# Designing a minibinder against a VRR-NUC domain-containing protein

The target is a VRR-NUC domain-containing protein from Hyphomicrobiales.

Target sequence: MPKPTQQTVRIKGVRTIIRTSASGKVTTKAALPKEWELQAAQVRSLRSMPEYGKQFLLAGDQNAAKRGPRAQQEAISAGMTPGEPDVRIYLANGQIRMIENKVGKGRLSPQQKERHAALAKIGHHVEVVSAITPNDAARQAVDLVLAWIAANWTKAA

Starting binder sequence: MTPEERVRAARPEFRRLFAAKDWAAVRRLAETFSPEEKAEAKRIRRGTGMMLILFEAVDEERR

This is the structural model for those sequences.
């Protein structure tokens, strides 16, 4: 009697779980995305907004990118900081806001907790976006930026 | 309607108002939330960050 099997592959760029039942029936469903996929979707959506380049700009961080030891040392020497938030949003009137992404119920690492606390101590709150799809992560980021713009509408006048 | 239901029902309305760039209506909607509903938005967390930003902005203006 064959046993059920499961594997994860990419289909059209989406991580997909393929299950084969004991009877041989094949089903598929989307696997949870990787954190960088949430960030990439956010960056694409934010850069496409009419407000981009006018009311806000962004910079992404790739702390989690794999590097060899030499490249890692160079990055740290140049200011790469463990726990730095994924996306910085530069708003009008000199304001800066920050976004950190987590997949599903993922938790902040100790380095992220330490960095976020240090930033908060000097007045910079990091918004944590939890999502299970890239589209939802992007939707939440767009909503945050619009809310930040809206919160300052009287000040921009 | 429960505070949770109210918070979840408000999400698409805020998005429509953002799309229209009707900032006065965004502010008015945010002003209708009770302290209990605001606390529920904090408890939910997922997808409520935008509301919490707006709630704080309105509360600061009232001071």
């Amino acid at each position: 009697m064959p046993k059920p099997t499961q594997q994860t592959v990419r289909i059209k760029g989406v991580r997909t779980i393929i299950r084969t039942s004991a009877s041989g029936k094949v089903t598929t469903k989307a696997a949870l995305p990787k954190e960088w996929e949430l960030q990439a979707a956010q960056v694409r959506s934010l850069r496409s907004m009419p407000e981009y380049g006018k009311q806000f700009l962004l910079a992404g961080d790739q702390n989690a990118a794999k590097r060899g030891p030499r490249a890692q040392q160079e990055a740290i020497s140049a200011g790469m900081t463990p726990g730095e938030p994924d996306v910085r949003i530069y708003l009008a009137n000199g304001q800066i806001r920050m976004i950190e992404n987590k997949v599903g119920k993922g938790r902040l690492s100790p380095q992220q907790k330490e960095r976020h606390a240090a930033l908060a101590k000097i007045g910079h709150h990091v918004e944590v976006v939890s999502a299970i799809t890239p589209n939802d992560a992007a939707r939440q980021a767009v909503d945050l930026v619009l809310a930040w713009i809206a919160a300052n509408w009287t000040k921009a006048a | 309607m429960t505070p949770e239901e109210r918070v979840r029902a408000a999400r698409p309305e805020f998005r429509r108002l953002f799309a229209a760039k009707d900032w006065a209506a965004v502010r008015r909607l945010a002003e209708t939330f009770s302290p209990e509903e605001k606390a529920e938005a904090k408890r939910i967390r997922r997808g409520t960050g935008m509301m919490l930003i707006l709630f704080e902005a309105v509360d600061e203006e009232r001071r």

All structures described here, and all gains, losses and neutral effects, are computational estimates rather than measurements.

## The binder's helices and the target helix around Ala147

Round 1 makes the mutation Met50→His in binder helix 4, where methionine rests against the target's Asp143. With this mutation, predicted binding improves, and His50 is carried forward. Histidine touches the same aspartate. Its compact, polar ring may suit an acidic neighbor, but the contacts alone do not explain the gain.

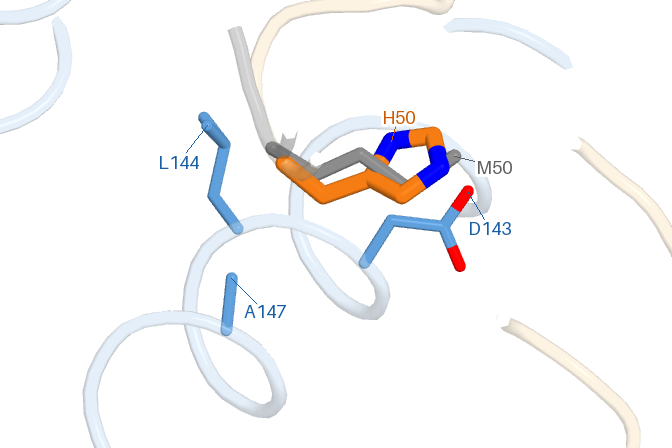
Met50→His, with the old side chain in gray, the new one in orange, and target residues Asp143, Leu144 and Ala147 in blue. The close-ups each come from a single predicted structure, whose polar contacts are dashed; the description keeps to bonds found in a majority of the models.

Round 2 tries Thr32→Ser in binder helix 2, at a position with no steady target contact. The mutation makes essentially no difference to predicted complex formation, and Thr32 stays. Serine also lacks a steady contact, so the missing methyl group probably matters little.

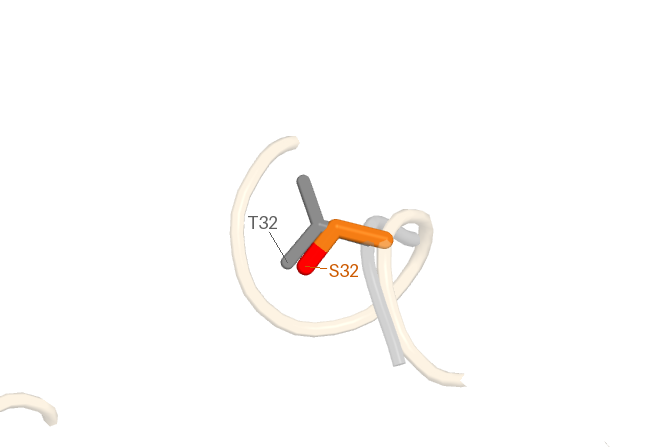
Thr32→Ser, with no target residue near enough to be drawn.

Round 3 introduces Phe18→Leu in binder helix 1, where the ring lies against the target's Leu146 and Ala147. Modelled binding moves sharply upward, and Leu18 joins His50 in the best design so far. Leucine touches the same residues, which suggests that a smaller, branched hydrocarbon fits this nonpolar patch better than a flat ring.

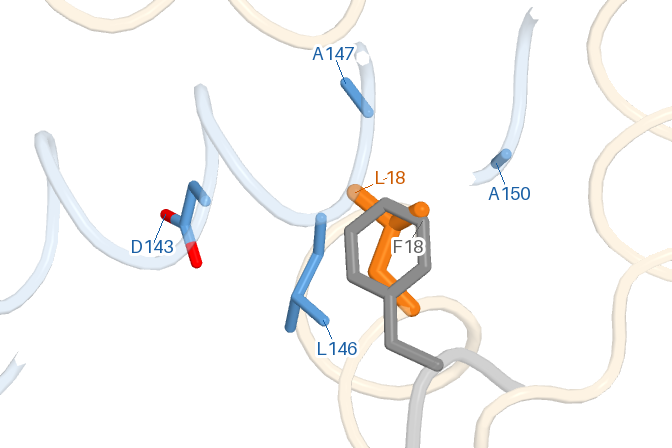
Phe18→Leu beside target residues Asp143, Leu146, Ala147 and Ala150.

Round 4 tests Lys38→Tyr in binder helix 3, where lysine has no lasting partner on the target. The mutation leaves the predicted strength of the interaction about the same and is not kept. Tyrosine finds no partner either. Elsewhere, binder Arg27 reaches target Thr154 while binder Leu54 loses target Ala147, with no evident net effect.

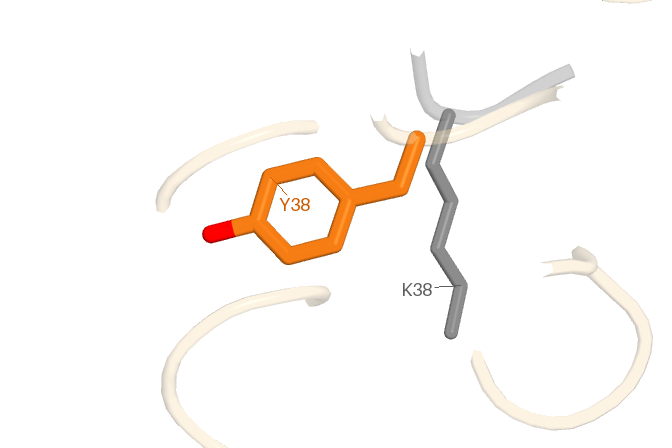
Lys38→Tyr, with no target residue within drawing range.

Round 5 makes Leu18→Ser, replacing the binder leucine that covers target Leu146 and Ala147. Computed target engagement is greatly reduced relative to the best design so far, so Leu18 stays. Serine keeps Leu146 but loses Ala147, and a new contact between binder Trp23 and target Thr154 does not compensate. Serine is probably too small and polar for this patch.

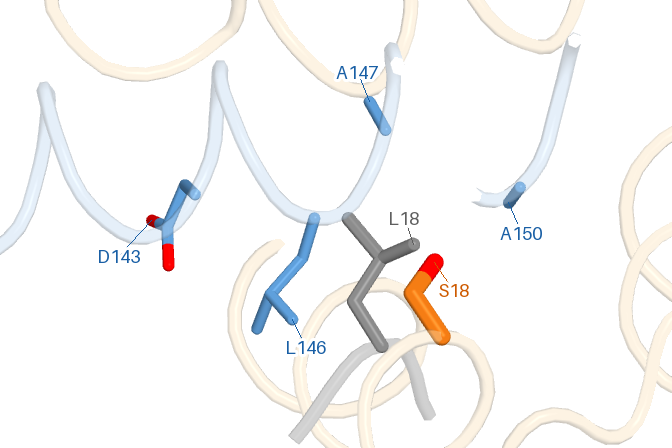
Leu18→Ser beside target residues Asp143, Leu146, Ala147 and Ala150.

## Charged and nonpolar contacts from target Arg139 to Trp153

Round 6 tries Arg15→Ala in binder helix 1. The arginine lies against target Asp143 and forms a salt bridge with it, but also touches the like-charged target Arg139. When alanine is introduced, predicted binding holds steady, and Arg15 is retained. Alanine only grazes Asp143. Losing the attraction may be offset by relief from the repulsion.

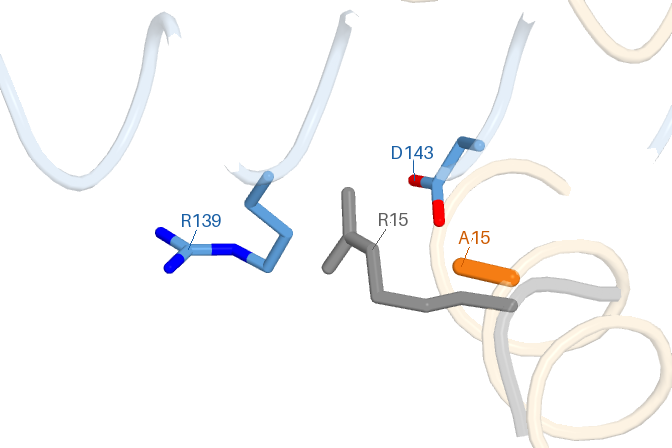
Arg15→Ala beside target residues Arg139 and Asp143.

Round 7 places Leu18→Lys at the binder's contact with target Leu146 and Ala147. With this mutation, predicted binding weakens greatly, and leucine is kept. No reliable bound arrangement emerges, so new contacts cannot be assigned. A likely cause is the cost of burying a charge against nonpolar side chains.

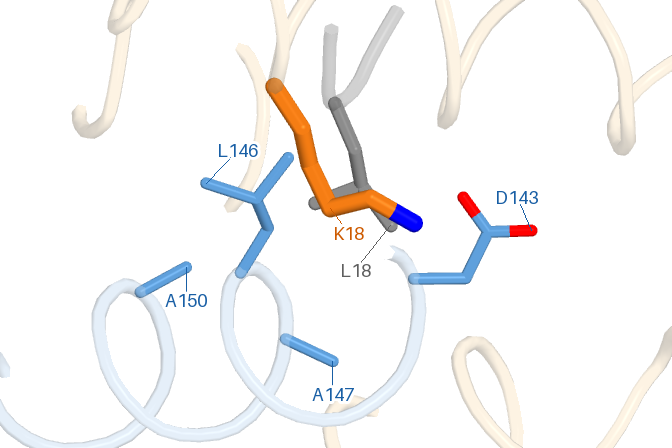
Leu18→Lys with target residues Asp143, Leu146, Ala147 and Ala150.

Round 8 makes Leu54→Phe in binder helix 4, where leucine touches target Ala147 and Trp153. The computed consequence is a large loss in complex formation, and Leu54 stays. Phenylalanine keeps Ala147 but meets target Ala150 in place of Trp153, and binder Ala57 loses target Ala151. The bulkier ring may keep helix 4 from seating closely.

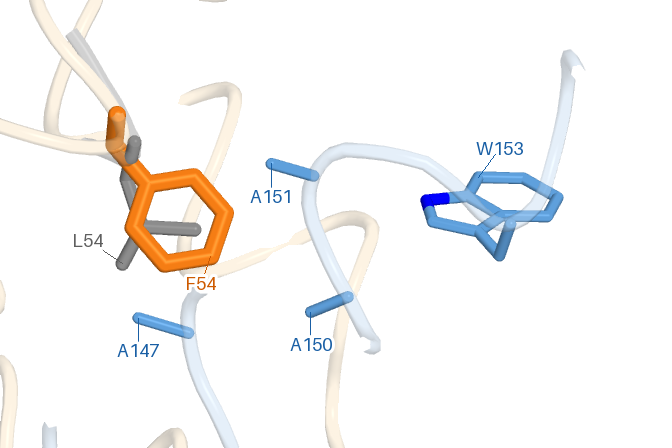
Leu54→Phe among target residues Ala147, Ala150, Ala151 and Trp153.

Round 9 tests the reversal His50→Met at the binder's contact with target Asp143. Modelled binding moves neither clearly up nor down, and His50 remains. Methionine again touches Asp143. This casts doubt on the advantage seen in round 1, which may be modest or may depend on the residue at binder position 18.

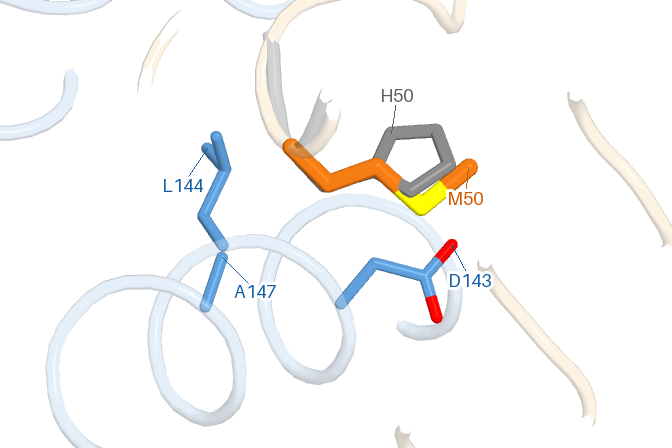
His50→Met beside target residues Asp143, Leu144 and Ala147.

Round 10 introduces Arg15→Met, replacing the binder arginine that touches target Arg139 and pairs with target Asp143. The mutation weakens the predicted interaction and is set aside. Methionine touches both residues without a salt bridge. Binder Arg46 gains hydrogen bonds to the target's Ser130 and Gly106 backbone, while binder Ile53 loses target Leu144. Since alanine is tolerated here, a shift of the binder is a likelier cause than the missing salt bridge alone.

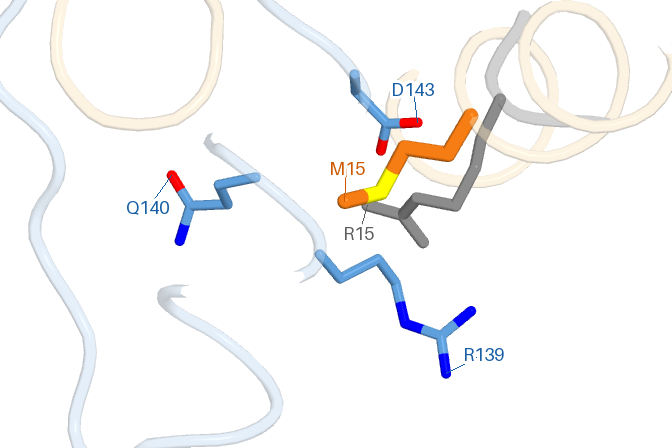
Arg15→Met beside target residues Arg139, Gln140 and Asp143.

Round 11 tries Leu54→Val, shortening the binder side chain that spans target Ala147 and Trp153. Computed engagement is reduced relative to the best design so far, which keeps leucine. Valine only brushes Ala147 and no longer meets Trp153, so it appears too short for the space.

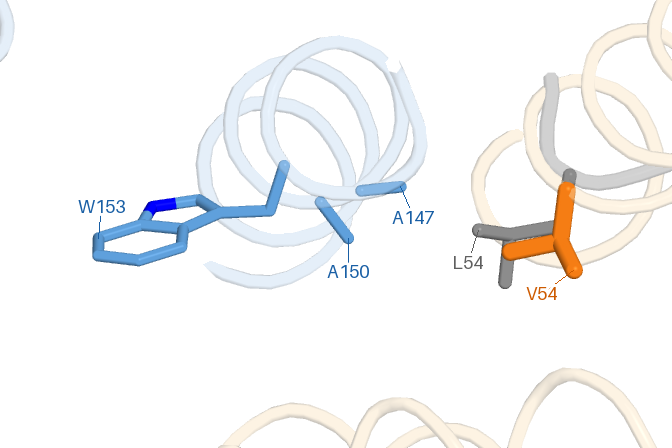
Leu54→Val beside target residues Ala147, Ala150 and Trp153.

Round 12 makes Arg15→Lys, where the binder's arginine contacts target Arg139 and Asp143. When lysine is introduced, predicted binding declines, and Arg15 stays. Lysine preserves the salt bridge to Asp143 but no longer touches Arg139, and binder Leu54 loses target Ala147. Charge alone seems insufficient; as with methionine, disturbed packing on helix 4 may contribute.

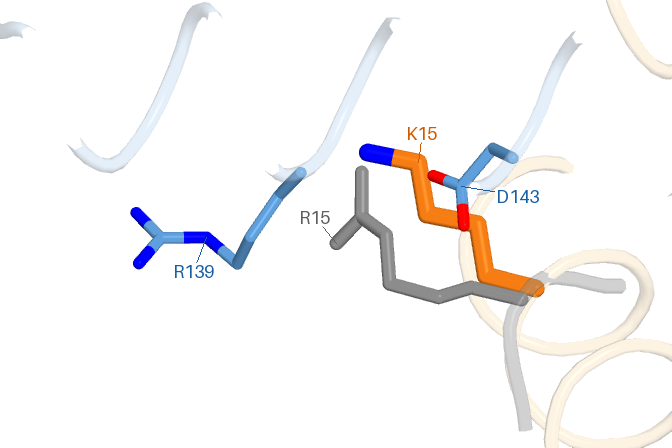
Arg15→Lys beside target residues Arg139 and Asp143.

## Binder helix 4 and the loop after helix 1

Round 13 tests Ile53→Met in binder helix 4, where isoleucine nestles among target Leu144, Ala147 and Trp148. With this mutation, predicted binding weakens greatly, and Ile53 is retained. The variant cannot be placed on the target with confidence. Methionine is also hydrophobic, so the site probably depends on isoleucine's branched, less flexible shape.

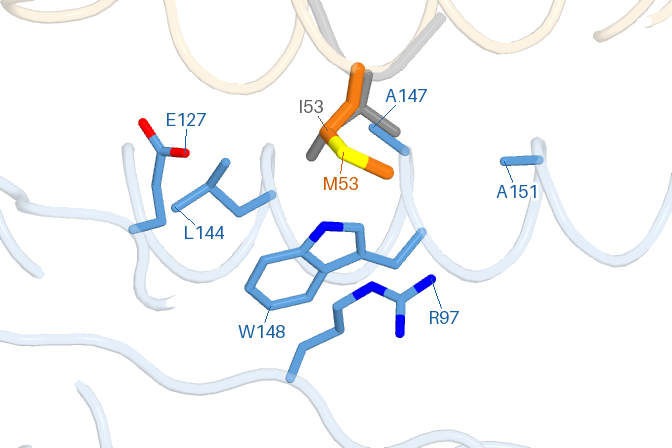
Ile53→Met with nearby target residues, including Leu144, Ala147, Trp148 and Ala151.

Round 14 makes Leu54→Gly, removing the binder side chain that meets target Ala147 and Trp153. The result is a large predicted loss in complex formation, and leucine stays. The calculation yields no dependable bound structure. Glycine presumably leaves a gap in the interface and may also loosen helix 4.

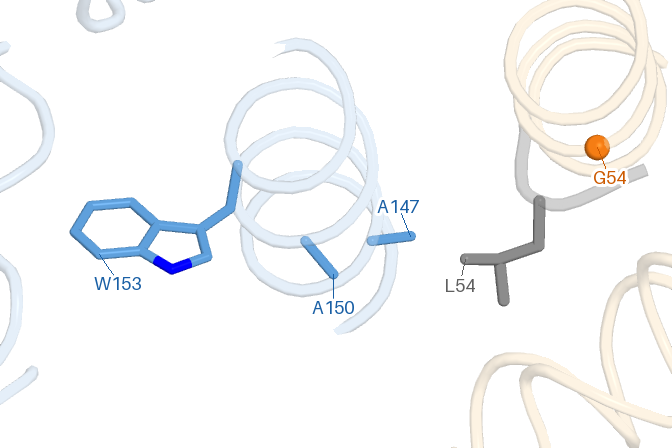
Leu54→Gly with target residues Ala147, Ala150 and Trp153.

Round 15 introduces His50→Tyr, where the binder's histidine leans on target Asp143. Modelled binding moves downward, so His50 is kept. Tyrosine touches both Asp143 and target Leu144, while binder Ile53 loses Leu144. Binder Arg27 gains a contact with target Thr154, and binder Arg45 a hydrogen bond to target His125. The larger ring may displace Ile53 from packing that is worth more than these additions.

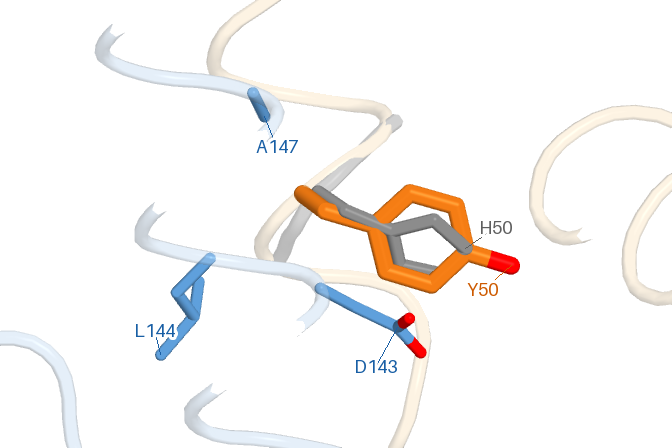
His50→Tyr beside target residues Asp143, Leu144 and Ala147.

Round 16 tries Lys21→Arg in the loop after binder helix 1, where lysine forms a salt bridge with Glu51 in a target loop. The mutation strengthens the predicted interaction, and Arg21 is carried forward. Arginine keeps the salt bridge and also lies against target Leu146. Its longer reach and broad, flat tip probably let it serve both partners.

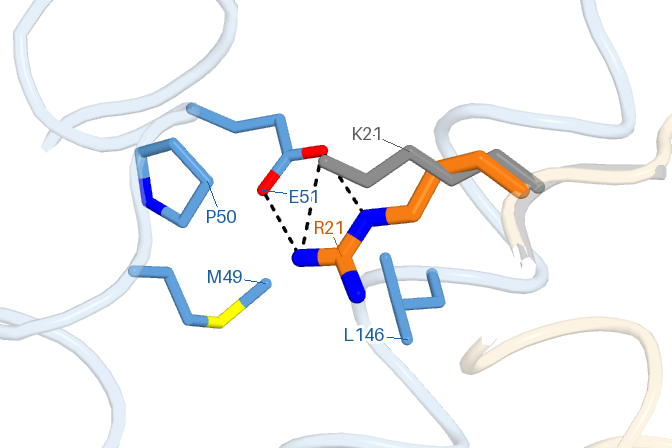
Lys21→Arg beside target residues Met49, Pro50, Glu51 and Leu146.

Round 17 makes His50→Arg at the binder's contact with target Asp143. Computed engagement is reduced relative to the best design so far, and histidine stays. Arginine touches target Asp143 and Ala147 and forms a salt bridge with the aspartate, but comes close to target Arg139. Binder Trp23 gains contacts with target Leu146 and Ile149, and binder Arg27 hydrogen-bonds to the backbone of target Ala150. Repulsion from Arg139, or the extra bulk, may outweigh these new contacts.

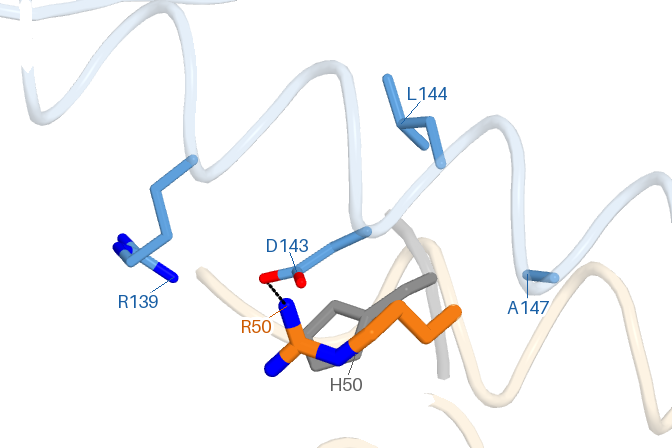
His50→Arg beside target residues Arg139, Asp143, Leu144 and Ala147.

## The whole interface

The best design overall carries Phe18→Leu, Lys21→Arg and Met50→His. It is predicted to bind far better than the starting design, and its interface is modelled with confidence.

Final binder sequence: MTPEERVRAARPEFRRLLAARDWAAVRRLAETFSPEEKAEAKRIRRGTGHMLILFEAVDEERR

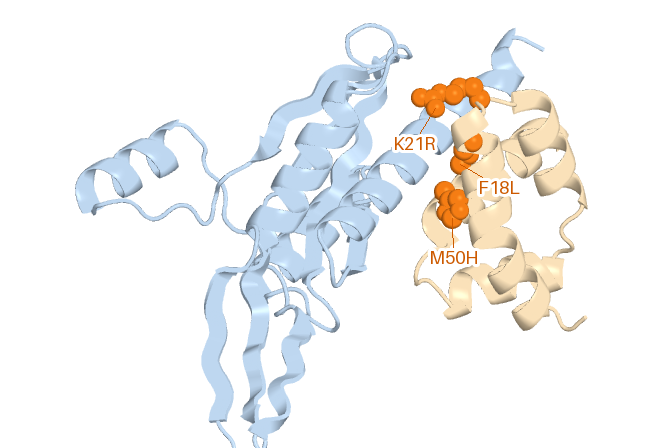
The final complex, with the target in pale blue, the binder in pale orange, and binder side chains Leu18, Arg21 and His50 as orange spheres.

The predictions favor medium-sized, branched hydrophobic side chains around the target's Ala147. Binder Leu18, Ile53 and Leu54 all touch it, with Leu18 extending to target Leu146, Ile53 to target Leu144 and Trp148, and Leu54 to target Trp153. They disfavor phenylalanine, serine or lysine at position 18, methionine at 53, and phenylalanine, valine or glycine at 54. Binder Trp23, Arg27, Ala57, Val58 and Glu61 continue the interface along target Ala150 to Thr154, though their preferences are untested.

Around this core, the predictions favor arginine at binder position 21, where it reaches both target Glu51 and Leu146. Near target Asp143, they favor histidine or methionine over tyrosine or arginine at binder position 50, and arginine or alanine over methionine or lysine at binder position 15. A salt bridge to Asp143 brings no dependable predicted gain, perhaps because target Arg139 is so close. Above all, the favored designs avoid trading the close hydrophobic fit at positions 18, 53 and 54 for extra contacts at the edges.